# Recognition of a methionine-rich helical surface by a minibinder

A glutamate stands out among the methionines and leucines that line the binding site of ENG98_00185, a bacterial nucleoid-associated protein. The starting minibinder, 78 residues long, lays two helices along this largely nonpolar surface and brackets the glutamate with arginines.

Target sequence: MPKDMRQLMQQAQQMQTELQQAQAELADKTYEGTAGGGVVKATVKGSGQLVAVSFDPSVLDPEDPEMAGDLVVAAVNQAMATAADEASSAMGGLAGGMDLGGLLG

Starting binder sequence: SPMSPAARRRRRRIKRVLRQLRHIKRELRRYRRRHRHQHGELTEEEAEEAELARQIEQMVRELRRSLRQLFERLAAAQ

The two are predicted to dock like this:
């Protein structure tokens, strides 16, 4: 019956909207990492984009710029690790009780 | 350690999408079985139903691609 297919179309359209919203939210979510006890802070998006680095002025020593650089790397790596941990938790919850290979393959 | 409220809402939404996708794929499969040998002139109603089924199949293919991309991004973050 066409009305059964119209209802199925509406369900498919709603599903597409919900997926687009989830993708946008995940890509825009931010994660923070710190280093040096908090003197350097980095912010990354779930998309992988680095969006901010902040410094306590105490770490900005012109005679030791390598220290500040090392702490930025550490802060960014921590932010990336936090994002990866959250993604792994979400993946495990999605896989529970559902055949993703059959559904998406 | 528990997930944030926002992360839990997102997980629930994605689970709902996956269940809905399974349901829609089953209904399309049922439709295709019933109409496997349809030939000749279609009524207006049958023609409309066939067009909707084609449109839904296209949307399902697009959704499957989007979900694969989402899960690939989640796996790559490890």
């Amino acid at each position: 019956m066409p009305k059964d297919m119209r209802q199925l179309m509406q369900q498919a359209q709603q599903m597409q909207t919900e997926l687009q919203q989830a993708q946008a939210e995940l890509a825009d979510k931010t994660y923070e990492g710190t280093a040096g006890g908090g003197v350097v802070k980095a912010t990354v998006k779930g998309s992988g984009q680095l969006v901010a680095v902040s410094f306590d002025p105490s770490v900005l020593d012109p005679e030791d710029p390598e220290m500040a650089g090392d702490l930025v790397v550490a802060a960014v790596n921590q932010a990336m690790a936090t994002a990866a941990d959250e993604a792994s938790s979400a993946m495990g919850g999605l896989a529970g009780g559902m055949d993703l290979g059959g559904l998406l393959g | 350690s528990p997930m944030s409220p926002a992360a839990r809402r997102r997980r629930r939404r994605i689970k709902r999408v996956l269940r809905q996708l399974r349901h829609i794929k089953r209904e399309l499969r049922r439709y295709r079985r019933r109409h496997r040998h349809q030939h000749g002139e279609l009524t207006e109603e049958e023609a409309e139903e066939a067009e909707l089924a084609r449109q839904i199949e296209q949307m399902v293919r697009e959704l499957r691609r989007s979900l694969r991309q989402l899960f690939e991004r989640l796996a790559a973050a490890q």

All structures and binding outcomes here come from computational prediction rather than measurement. Each mutant is built on the best design so far, called the template, and compared with it. Substitutions are always in the binder.

## Mutant 1

L to A at position 70 and Q to I at position 78 are expected to leave affinity about the same. Alanine gives up the leucine's contact with target L26, while the terminal residue has no steady partner in either form. A large side chain at 70 appears dispensable, and the starting design remains the template.

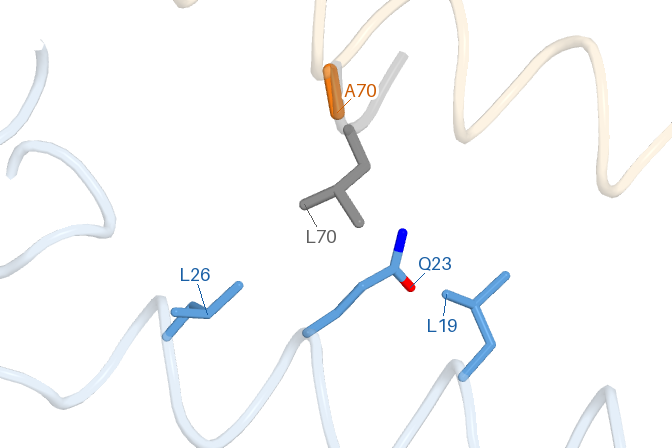
L to A at position 70 near target L19, Q23 and L26, with the old side chain gray, the new one orange and target residues blue. The close-ups each come from a single predicted structure, whose polar contacts are dashed; the discussion ignores those that don't recur across predictions.

## Mutant 2

With Q to R at position 20 and L to F at position 67, the binder is predicted to bind much as before. R20 forms a salt bridge with target E18, which binder R16 already engages, so the added charge may be redundant. F67 covers target L19 and L104 just as leucine does. Neither substitution is kept.

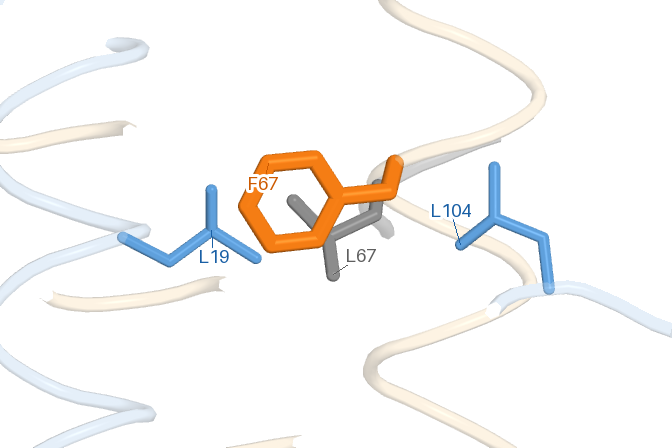
L to F at position 67, with target L19 and L104.

## Mutant 3

E to W at position 48 and Q to Y at position 55 are predicted to destabilize the complex, and the template stands. In the second helix, tryptophan forfeits a contact with target P2 and a salt bridge to target R6, whereas Y55 still meets target M9. The lost charge pair is a plausible cause.

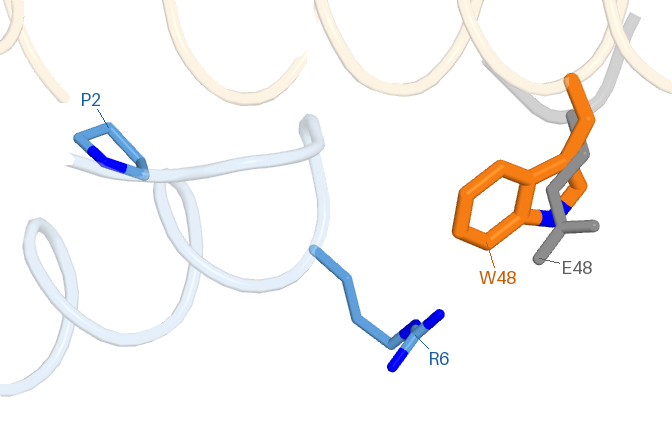
E to W at position 48, with target P2 and R6.

## Mutant 4

Little change in affinity is expected from E to G at position 45 and Q to L at position 55. Glycine only grazes target P2, against which the glutamate rests, and leucine takes over the glutamine's contact with target M9. Both positions seem permissive, and the template is unchanged.

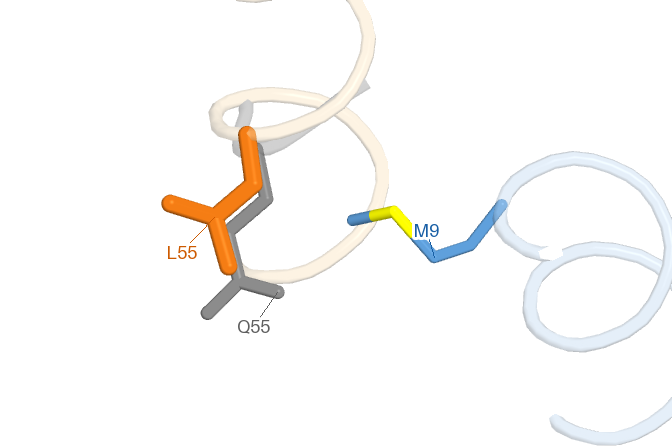
Q to L at position 55, beside target M9.

## Mutant 5

R to S at position 13 and Y to K at position 31 are expected to reduce affinity sharply, and both are discarded. In the template's first helix, R13 lies against target E18 and pairs with target E25, while binder Y31 rests on target M5. The mutant cannot be placed reliably on the target, perhaps because it loses a salt bridge and an aromatic contact at once.

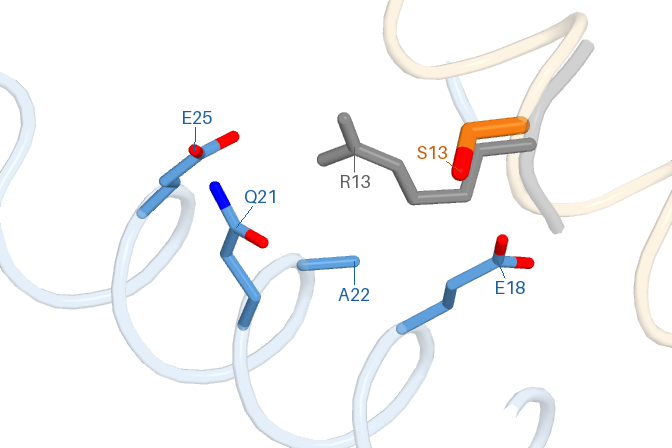
R to S at position 13, with target E18, Q21, A22 and E25.

## Mutant 6

The mutant carrying I to V at position 24 and E to G at position 27 is predicted to bind about as well as the template, which stays. Valine retains target L8 and Q11 but no longer reaches target A12 and M15, and glycine scarcely meets target L8. This stretch of the first helix apparently tolerates some trimming.

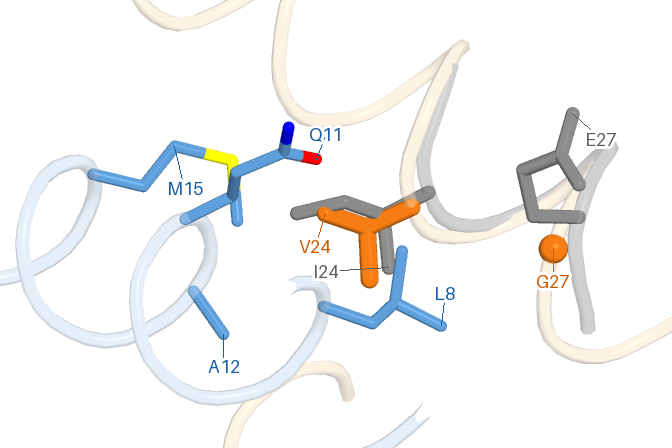
I to V at position 24 and E to G at position 27, with target L8, Q11, A12 and M15.

## Mutant 7

H to S at position 23 and F to A at position 71 are expected to reduce affinity and are not retained. H23 only skims the target, but F71 nestles among target M91, L94 and L104, none of which alanine steadily reaches. Removing the ring from this hydrophobic cluster is the likelier source of the penalty.

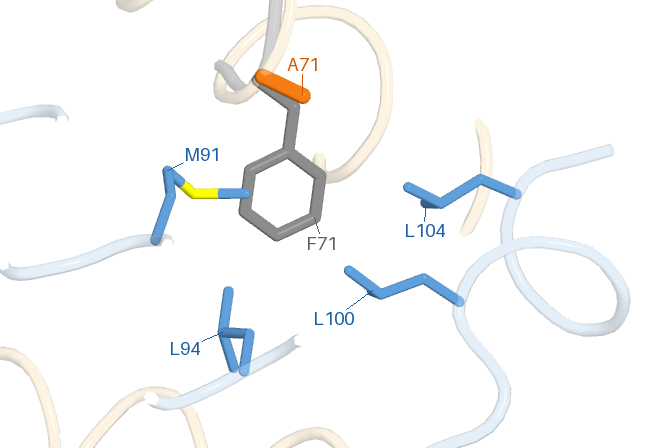
F to A at position 71, with target M91, L94, L100 and L104.

## Mutant 8

Predicted stability hardly moves with K to T at position 15 and K to W at position 25. The lysines' hydrogen bonds to the backbone of target G93 and L103 disappear. Threonine still touches target L94, while tryptophan finds no lasting partner. Such bonds from flexible side chains may be worth little in competition with water. The template stays.

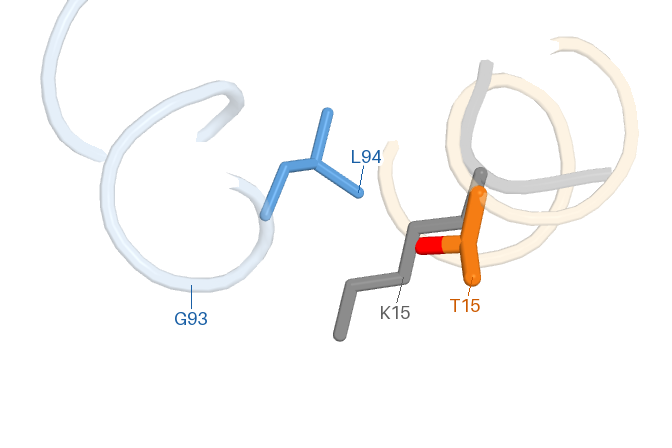
K to T at position 15, with target G93 and L94.

## Mutant 9

R to Y at position 22 and A to I at position 77 are predicted to be roughly neutral for binding, and neither is adopted. Tyrosine, like arginine, merely brushes target L103. Isoleucine gains contacts with target M80 and A84, but it sits in the binder's terminal loop, where mobility may offset the benefit.

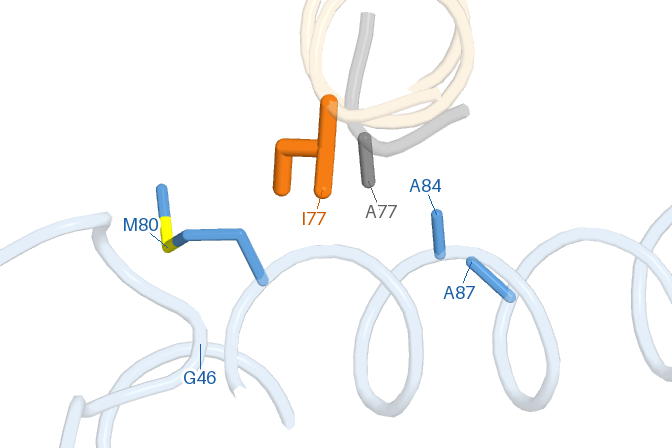
A to I at position 77, with target G46, M80, A84 and A87.

## Mutant 10

With Q to Y at position 20 and I to R at position 56, the binder is predicted to bind far worse, so the template holds. Q20 is marginal to the interface, whereas I56 fits against target M5, L8 and M9. No dependable arrangement emerges for the mutant complex. Forcing a charge into this nonpolar patch is a reasonable explanation, though the tyrosine may contribute.

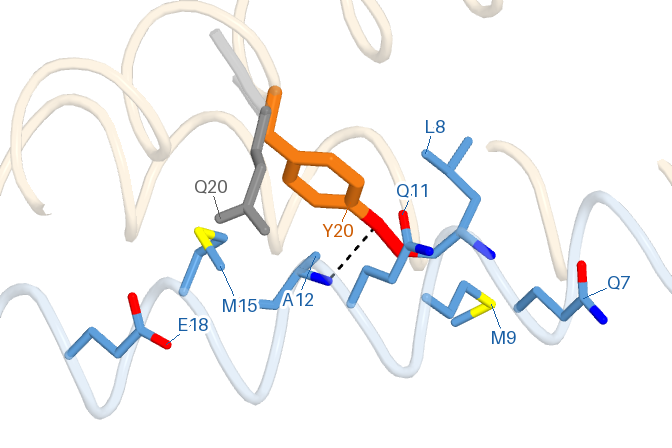
Q to Y at position 20, with target residues including Q11, M15 and E18.

## Mutant 11

R to F at position 10 and R to Q at position 64 are expected to enhance affinity greatly. Phenylalanine sacrifices a salt bridge to target E86 but keeps target L26 and adds target A22, a nonpolar pair well suited to a ring. At 64, hydrogen bonding shifts from the backbone of target L104 and G105 to that of target L103, and glutamine also leans on target L104.

Better packing at either position could account for the gain. Both substitutions enter the template.

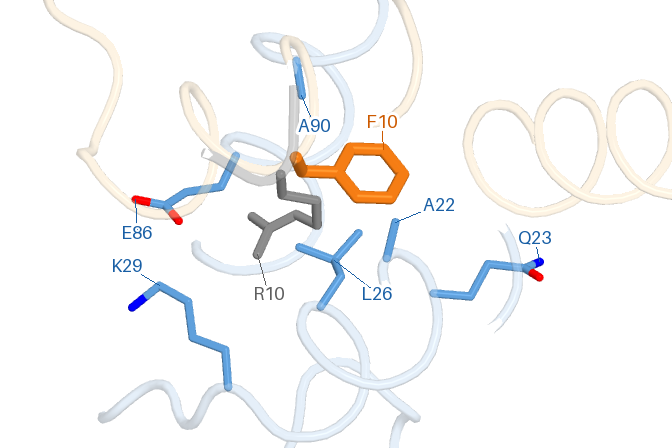
R to F at position 10, with target residues including A22, L26 and E86.

## Mutant 12

L to F at position 18 and E to L at position 49 are predicted to destabilize the complex severely and are dropped. F18 meets the same target residues as leucine, M98, L100 and L103, but nearby binder K15 loses its hold on target G93 and L94, which suggests crowding by the ring. L49 keeps target M5 and lets go of target M1, another possible cost.

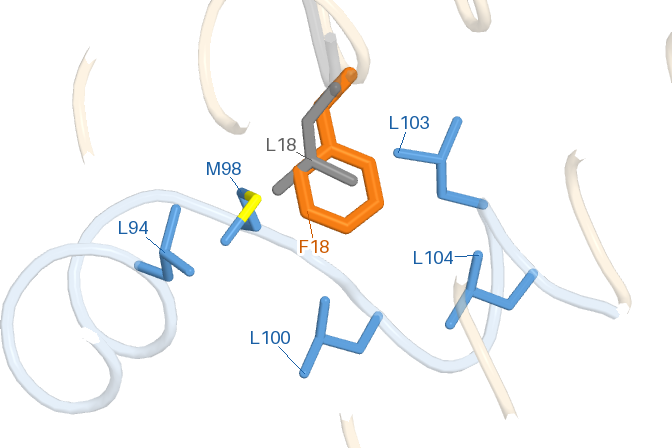
L to F at position 18, with target residues including M98, L100 and L103.

## Mutant 13

A to F at position 53 and M to N at position 59 leave predicted affinity essentially level. F53 firms up a faint contact with target M5. N59 keeps target M9, loses the methionine's packing against target A12 and Q13, and adds a backbone hydrogen bond with target Q16. Gains and losses may cancel, and the template is retained.

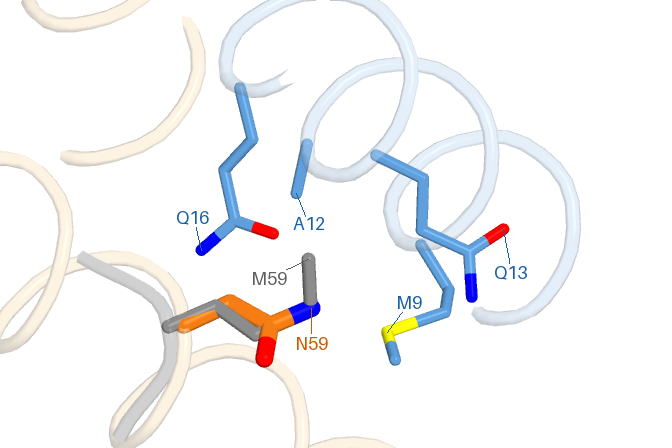
M to N at position 59, with target M9, A12, Q13 and Q16.

## Mutant 14

The mutant with R to M at position 22 and I to Q at position 56 is predicted to bind worse and is set aside. M22 loosens the contact that arginine makes with target L103 in this template. Q56 remains against target L8 and M9 and even hydrogen-bonds to their backbone, but that may not repay the cost of stripping water from an amide. As with mutant 10, the result suggests that position 56 prefers a hydrophobic residue.

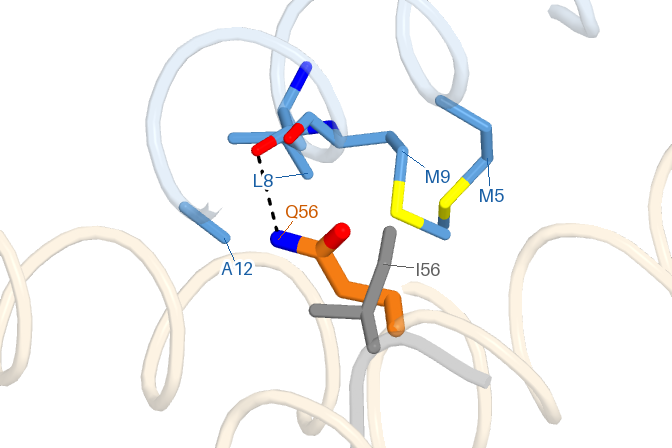
I to Q at position 56, with target M5, L8, M9 and A12.

## Mutant 15

M to I at position 59 and L to Y at position 74 are predicted to stabilize the complex, and both join the template. Isoleucine keeps target M9 and A12 and trades target Q13 for Q16. Tyrosine preserves the leucine's contacts with target A87 and M91 and adds a backbone hydrogen bond with target S88. Binder E62 also gains a hydrogen bond to target Q16, so the second helix may be better seated overall.

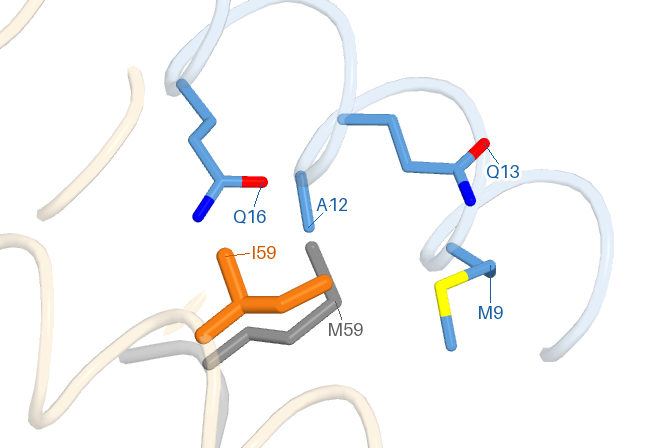
M to I at position 59, with target M9, A12, Q13 and Q16.

## Mutant 16

F to H at position 10 and Y to L at position 74 are expected to reduce affinity. The smaller, more polar histidine holds target L26 but loses target A22, and the return to leucine removes the bond with target S88. Either loss could matter, and the template keeps F10 and Y74.

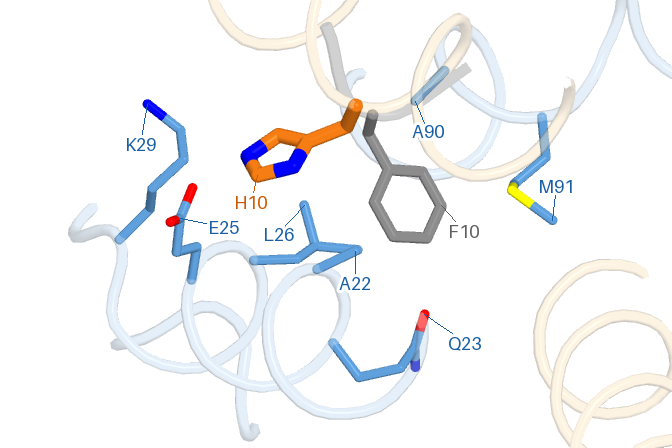
F to H at position 10, with target residues including A22, L26 and M91.

## Mutant 17

With A to F at position 6 and L to V at position 63, the binder is predicted to bind better and becomes the template. Early in the first helix, alanine touches only target K29, whereas phenylalanine spreads across target E25, L26, K29 and E86. Charged side chains have nonpolar stems on which a ring can rest, which may explain the gain. Valine could also contribute, since it keeps target M15 and L19 and adds target Q16.

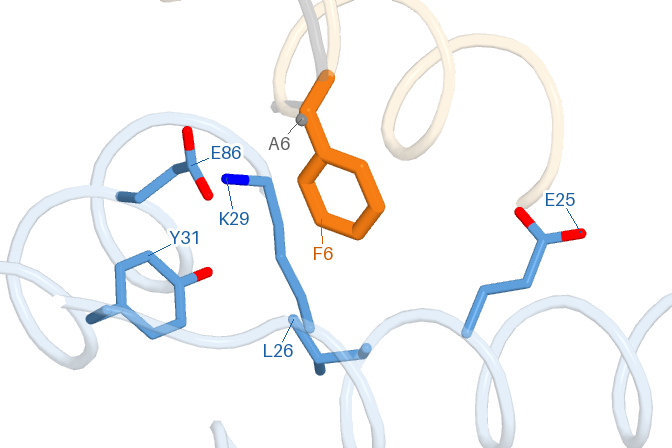
A to F at position 6, with target E25, L26, K29, Y31 and E86.

## Mutant 18

F to K at position 6 and L to Y at position 67 are predicted to destabilize the complex strongly, and neither is carried forward. Lysine retains only target K29, a residue of like charge. Tyrosine keeps target L104 but exchanges target L19 for M91. Phenylalanine at 67 is tolerated in mutant 2, so the lost ring at 6 or the new hydroxyl at 67 seems a likelier cause than aromatic bulk alone.

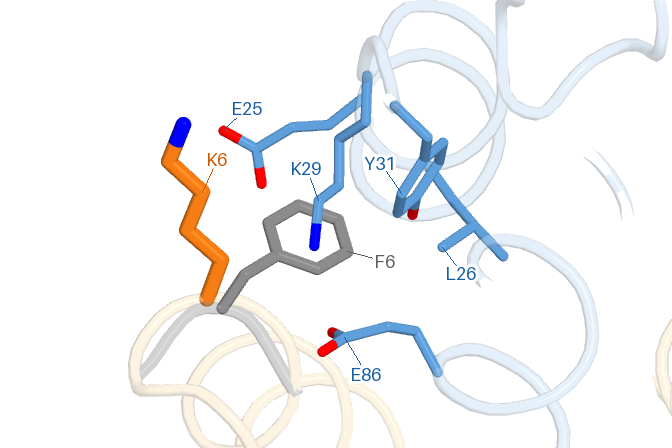
F to K at position 6, with target E25, L26, K29, Y31 and E86.

## What the target asks of a binder

The best design in the series is mutant 17, which is predicted to bind far better than the start. It differs from the start by F6, F10, I59, V63, Q64 and Y74.

Final binder sequence: SPMSPFARRFRRRIKRVLRQLRHIKRELRRYRRRHRHQHGELTEEEAEEAELARQIEQIVREVQRSLRQLFERYAAAQ

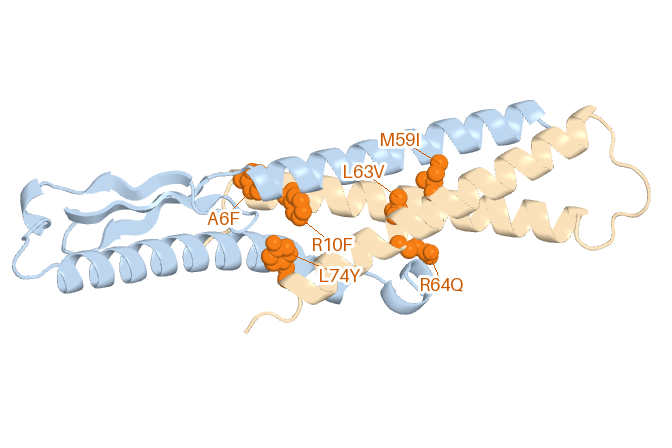
The final complex, with the target pale blue, the binder pale orange and side chains that differ from the start as orange spheres.

The predictions favor aromatic rings at binder positions 6 and 10, around target L26, and at 71 and 74, around target M91. Elsewhere they favor aliphatic side chains: L18 against target M98, L100 and L103, and I56, I59 and V63 along the target's first helix. The preferred design also has Q64 bonding to the target backbone, R13 pairing with target E18 and E25, and E48 pairing with target R6. Because the substitutions come in pairs, each individual preference is an inference.

The same predictions argue against a polar or charged residue at 56, removal of the rings at 6 or 71, and loss of the salt bridges at 13 or 48. Extra bulk at 18 is also suspect. Added contacts at the binder's C-terminal tail, or a further arginine beside target E18, bring no evident gain in predicted affinity.